# Refining a nanobody against a DUF1858 protein

The target is a DUF1858 domain-containing protein from Bacillota, and the sequence here may be just one domain of it. The nanobody sits on a patch of helices and loops that mixes nonpolar and charged side chains. All structures and outcomes below are computed by a prediction model and may differ from real binding.

Target sequence: MSKVLKLNESILELVTRHPEAVDIMAGLGFHDITKPGMLQTAGRFMTLSKGMKLKRIELETVRLAFEQHGFGIIE

Starting nanobody: QVQLVESGGGLVQAGGSLRLSCAASGRTSGILFYGWFRQAPGKERESVAAIRWYGDSTHYADSVKGRFTISRDNSKNTVYLQMNSLKPEDTAVYYCAAVAFSPDSGYALEMYWGQGTQVTVSS

The predicted pose of the binder on its target:
């Protein structure tokens, strides 16, 4: 079963289905999500697309990191 | 820096209501989200409700959905938790939390916590 990342799903939903995504996101500069309570507060409303815009991270960088871990990207 | 002070806790009979307040002070202009968490003795702290500061988006834990309402008053930098139809299992220390931009970085997020307020629901 292939792993699928939707850029507009909540970060909490993504991490709940695929816990390994936490470390991938931290490696891309999304360290914030590892702080206690952050996923249950901000992660309910934030998405990867919003986080990329906020942190000025290019889509290609995100795509490569996730594809290396077997994810397919849906925009 | 953001400081959070909870108030409104107390002892209430089952079926009763309480309204918690969380007053924010300090660098409040960067706050993006608030949350209420609770922790009963011997249990892990759990999320109860969350609200996006700008907009109408809210979220509730299943165990409180329909009974609790999170709300905000932007002019007072205050978030509220209206707790209705209280049950003994709602007994816990309730913590306010805020997510805000870091004062050291315009794009890093920080988590701030209040000291907690005790809610005790007697049968």

Numbering is sequential along each chain, without an antibody numbering scheme. Replacements are always in the nanobody, and each round is built on and compared with the best design so far.

## Round 1: R52S, T58D, F101W

In CDR2, Arg52 rests against the target's Phe45 and Thr58 grazes it. Phe101 in CDR3 leans on target Leu54.

Predicted binding is about the same, so the starting design stays. Ser52 only brushes Phe45, as does Asp58, while Trp101 keeps the Leu54 contact. The bigger ring finds no new partner.

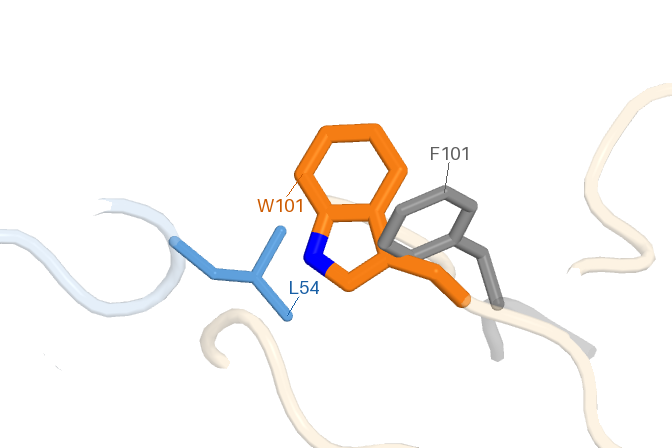
F101W beside Leu54, with the old side chain in gray, the new one in orange and target residues in blue. Dashes in these pictures mark polar contacts in a single prediction; the description keeps to bonds found in a majority of the models.

## Round 2: F33L, S57R, F101L

Phe33 in CDR1 covers the target's Ala42, Phe45 and Met46. Ser57 touches Phe45, and Phe101 touches Leu54.

The variant comes out behind in the prediction. Arg57 and Leu101 keep their partners, but Leu33 trades Met46 for Thr41. Elsewhere, a few contacts shift and the nanobody's Ser47 loses its hydrogen bond to Arg44. Leucine may be too small to span the patch that the ring covers.

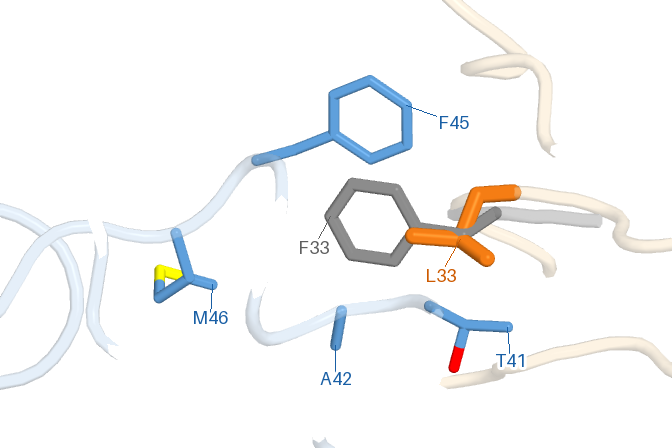
F33L with target Thr41, Ala42, Phe45 and Met46.

## Round 3: I51D, L109Y

Ile51 in CDR2 only skims the target's Phe45. Leu109 in CDR3 lies against Asp32 and Met38, and its backbone hydrogen-bonds to Asp32 and Lys35.

Predicted affinity falls sharply, and the model cannot place the nanobody reliably. Position 51 usually points into a nanobody's core, where a charge could disturb the fold, but either replacement might be responsible.

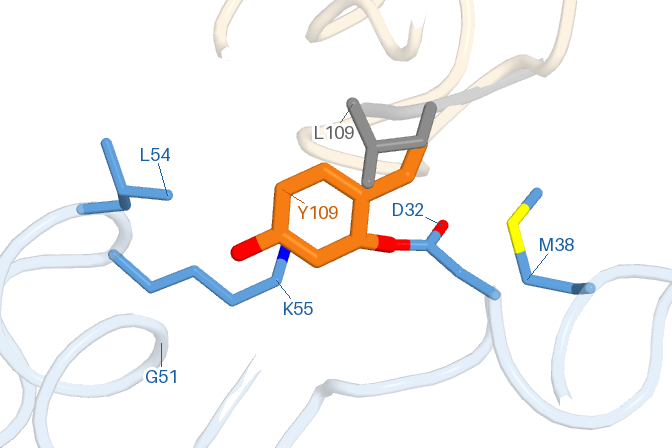
L109Y with target Asp32, Met38, Gly51, Leu54 and Lys55.

## Round 4: I51L, R52I, M111F

Ile51 and Arg52 border target Phe45, the first only faintly. Met111 in CDR3 lies over Gly37 and Met38.

By the model, this variant is far less likely to bind, and no dependable pose emerges. A rigid ring at 111 might crowd the target's backbone at Gly37, though the CDR2 changes could matter as much.

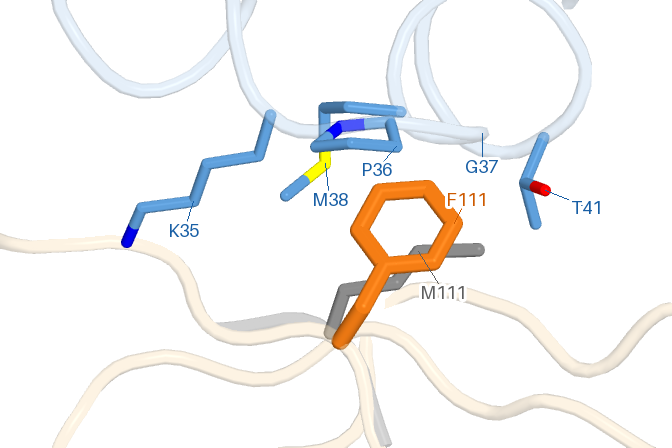
M111F, laid onto the earlier design's pose, with target Lys35, Pro36, Gly37, Met38 and Thr41.

## Round 5: S57D, Y107W

Ser57 meets the target's Phe45, while Tyr107 in CDR3 makes a backbone hydrogen bond to Lys55.

Computed binding holds level, and neither replacement is kept. Asp57 still meets Phe45, and Trp107 retains the bond while also reaching Arg56. A backbone bond needs no particular side chain, which may explain the tolerance.

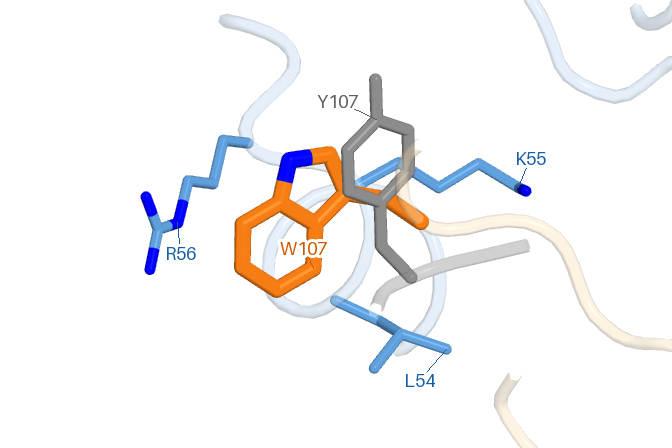
Y107W with target Leu54, Lys55 and Arg56.

## Round 6: F33V, L109Y

Phe33 spans target Ala42, Phe45 and Met46, and Leu109 sits against Asp32 and Met38.

Predicted binding is weaker. Val33 touches Thr41 and Phe45 but loses Ala42 and Met46, so a small side chain again seems to underfill this patch. Tyr109 keeps its backbone bonds and reaches Leu54, which the nanobody's Phe101 gives up. Since tyrosine allows a pose here, I51D becomes the likelier cause of the result in round 3.

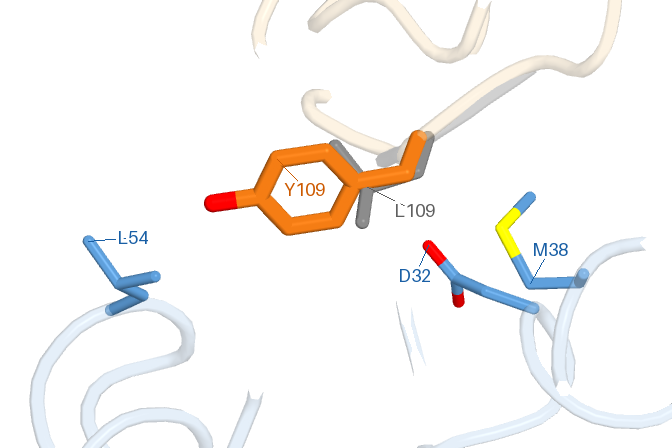
L109Y with target Asp32, Met38 and Leu54.

## Round 7: S105D, E110D

Both positions are in CDR3. Ser105 has no lasting contact with the target, and Glu110 forms a salt bridge with Lys35.

Predicted affinity rises, making this the best design so far. Asp110 keeps the salt bridge, and Asp105 still has no steady partner, so the contacts do not explain the gain. The shorter acid may hold Lys35 with less flexibility, or the extra negative charge may suit this basic surface.

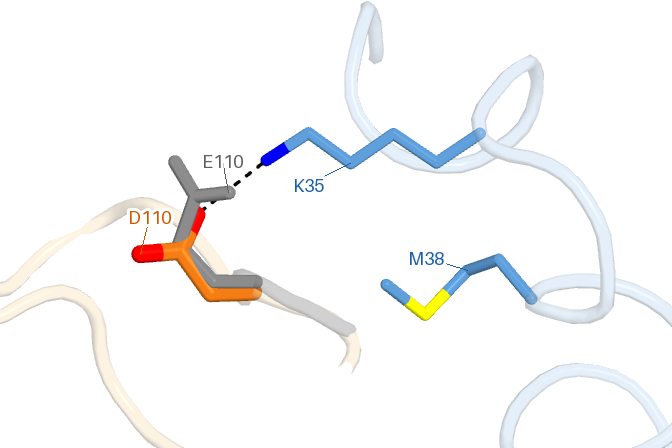
E110D with target Lys35 and Met38.

## Round 8: G30S, F33P, F101L

Gly30 in CDR1 makes no consistent target contact. Phe33 covers Ala42, Phe45 and Met46, and Phe101 rests on Leu54.

Computed binding goes down. Ser30 stays clear of the target, and Leu101 hardly reaches Leu54. Pro33, like leucine and valine before it, picks up Thr41 and loses Met46. Thinner coverage of both nonpolar patches is a plausible cause.

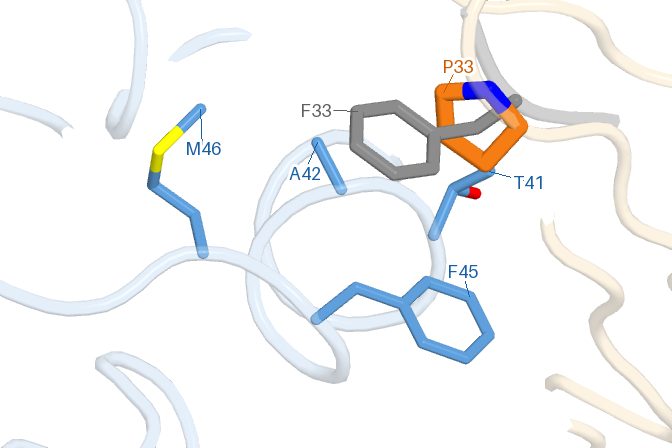
F33P with target Thr41, Ala42, Phe45 and Met46.

## Round 9: V99T, D110E

Val99 in CDR3 nestles among the target's Met38, Thr41 and Ala42. Asp110 pairs with Lys35.

The model rates this variant less likely to bind. Thr99 keeps Met38 and hydrogen-bonds to Thr41 but loses Ala42, while Glu110 maintains the salt bridge. A hydroxyl may fit poorly in this largely nonpolar spot, or undoing part of round 7 may account for the drop.

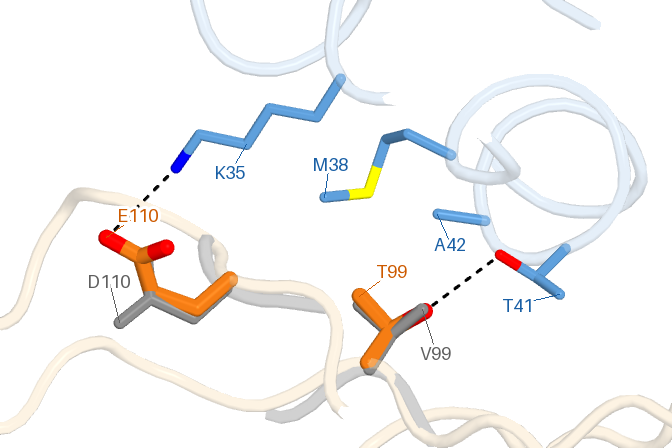
V99T and D110E with target Lys35, Met38, Thr41 and Ala42.

## Round 10: V99Y, Y107Q, M111L

Val99 and Met111 both contact target Met38. Tyr107 bonds to Lys55 through its backbone, and in this design also lies along Arg56 and hydrogen-bonds to it.

The variant lands far behind in the prediction, with no trustworthy pose. Tyrosine may be too bulky for the space valine fills, although nothing isolates that replacement.

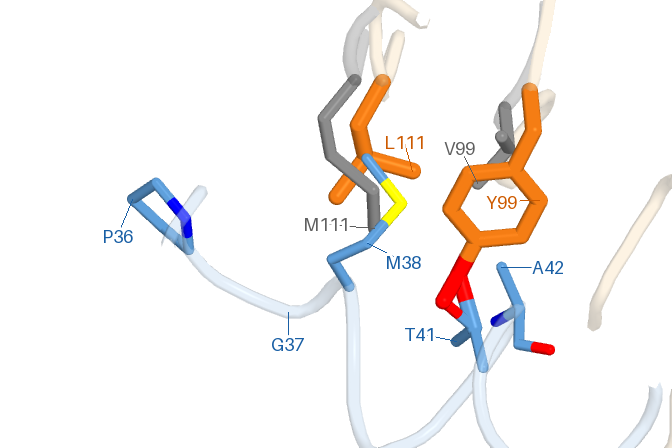
V99Y and M111L with target Pro36, Gly37, Met38, Thr41 and Ala42.

## Round 11: T58V, D110G

Thr58 lightly touches the target's Phe45, and Asp110 holds the salt bridge to Lys35.

Predicted affinity falls. Val58 is as peripheral as threonine, whereas Gly110 merely brushes Lys35 and Met38. Losing the charge pair is the likeliest reason.

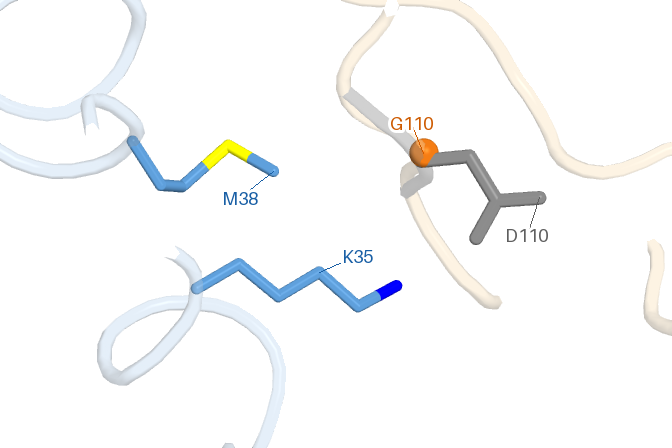
D110G with target Lys35 and Met38.

## Round 12: Y34W, L109R

Tyr34 in CDR1 has only glancing contact with target Thr41. Leu109 lies against Met38, with backbone bonds to Asp32 and Lys35.

Computed binding goes down steeply, and the pose becomes uncertain. Arginine would bring a charge to a nonpolar contact near the target's lysines, while tryptophan might strain the nanobody's own packing.

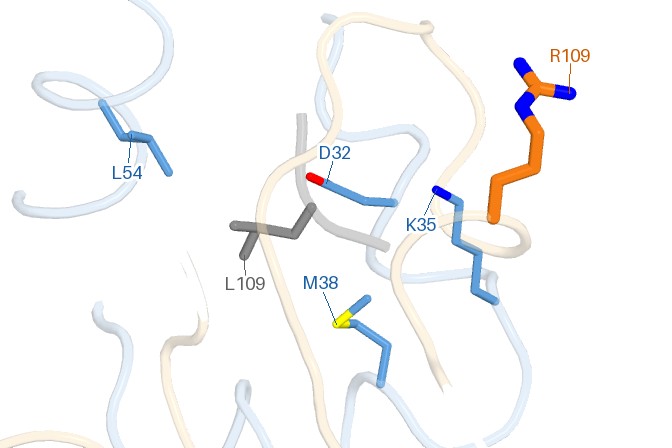
L109R, laid onto the earlier design's pose, with target Asp32, Lys35, Met38 and Leu54.

## Round 13: G106S, A108N, M111I

In CDR3, Gly106 has no steady partner, Ala108 skims the target's Asp32 and Lys55, and Met111 covers Gly37 and Met38.

This variant comes out ahead in the prediction, and all three replacements are carried forward. Asn108 adds a hydrogen bond to Lys55, Ser106 grazes Leu54, and Ile111 keeps methionine's partners. The new bond is an appealing explanation, though serine and isoleucine may also stiffen the loop.

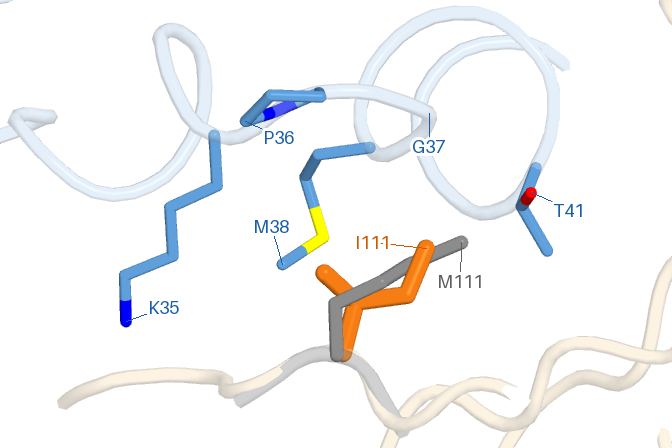
M111I with target Lys35, Pro36, Gly37, Met38 and Thr41.

## Round 14: F33I, L109D

Phe33 sits on target Ala42, Phe45 and Met46. Leu109 contacts Met38 and bonds through its backbone to Asp32 and Lys35.

Predicted binding is much weaker. Ile33 exchanges Met46 for Thr41. Asp109 keeps the backbone bonds and gains a salt bridge to Lys55, but it leaves Met38 and sits close to the like-charged Asp32. The nanobody's Tyr107 also loses its bond to Lys55. Repulsion and lost nonpolar contact probably outweigh the new bridge.

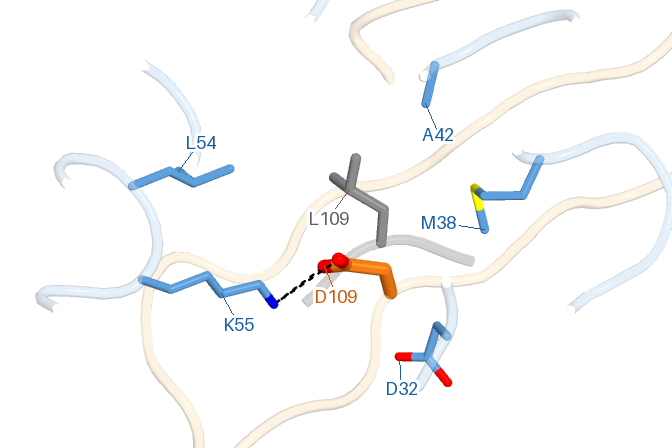
L109D with target Asp32, Met38, Ala42, Leu54 and Lys55.

## Round 15: S57G, Y107G

Ser57 touches the target's Phe45. Tyr107 engages Arg56 and makes its backbone bond to Lys55.

By the model, the variant is more likely to bind, and it becomes the best design so far. Gly57 scarcely meets Phe45, and Gly107 gives up Arg56 but keeps the Lys55 bond. The contacts offer no reason for the gain, though glycine may let either loop settle with less strain.

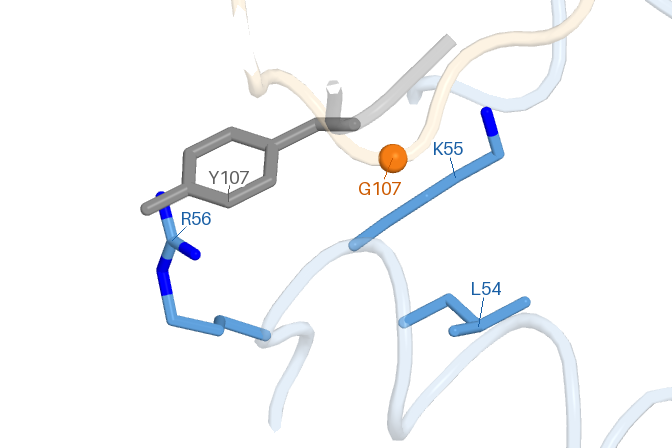
Y107G with target Leu54, Lys55 and Arg56.

## Round 16: A50S, L109G

Ala50 in CDR2 lies against target Phe45. Leu109 rests on Met38 while its backbone holds Asp32 and Lys35.

Predicted affinity drops a long way, and the model finds no convincing pose. Glycine would remove the side chain that meets Met38 and could loosen the backbone, while serine would put a hydroxyl against Phe45.

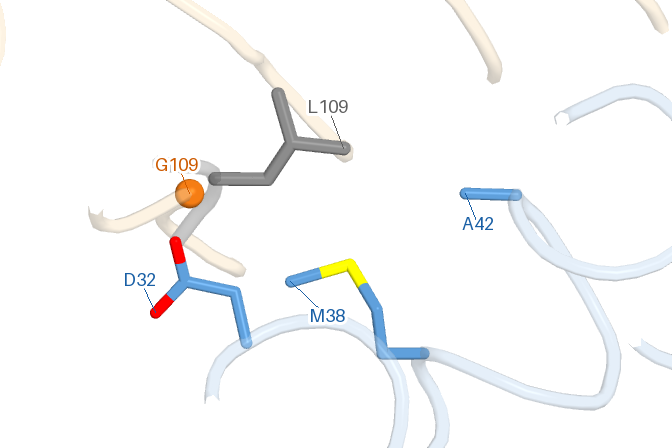
L109G with target Asp32, Met38 and Ala42.

## What the target wants

The best design overall comes from round 15 and carries S57G, S105D, G106S, Y107G, A108N, E110D and M111I. Its predicted binding is far stronger than the starting design's, and its interface is modelled with confidence.

Final nanobody: QVQLVESGGGLVQAGGSLRLSCAASGRTSGILFYGWFRQAPGKERESVAAIRWYGDGTHYADSVKGRFTISRDNSKNTVYLQMNSLKPEDTAVYYCAAVAFSPDDSGNLDIYWGQGTQVTVSS

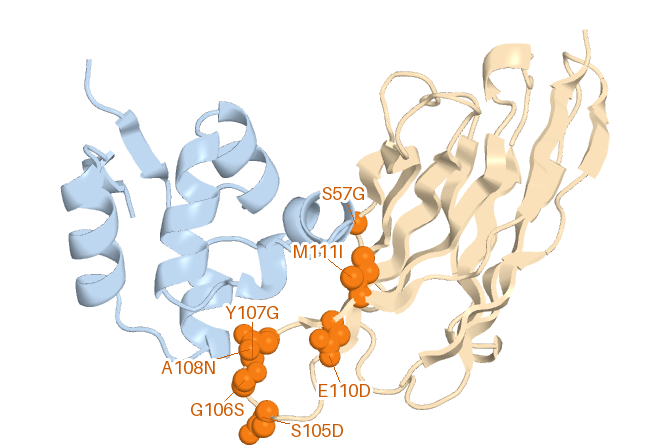
The final complex, with the target in pale blue, the nanobody in pale orange and side chains that differ from the start as orange spheres.

The predictions favor nonpolar cover for the target's Met38, Ala42, Phe45 and Met46. On the nanobody, that means phenylalanine at 33, a small residue at 50, valine at 99, leucine at 109 and an aliphatic side chain such as isoleucine at 111. An aromatic ring at 101 suits target Leu54. In the framework, Phe37 meets the target's Gly37 and Gln40, and Ser47 bonds to Arg44.

Polar contacts in CDR3 complete the favored interface: an acid at 110 for target Lys35, asparagine at 108 for Lys55, and backbone bonds from 107 and 109. Positions 57 and 107 need no bulk.

The predictions argue against shrinking Phe33, removing the charge at 110, putting a charge or glycine at 109, adding bulky rings at 99 or 111, and disturbing Ile51. Because every round combines replacements, these preferences remain inferences, best supported at 33 and 109, where several different substitutes all appear in variants with weaker predicted binding.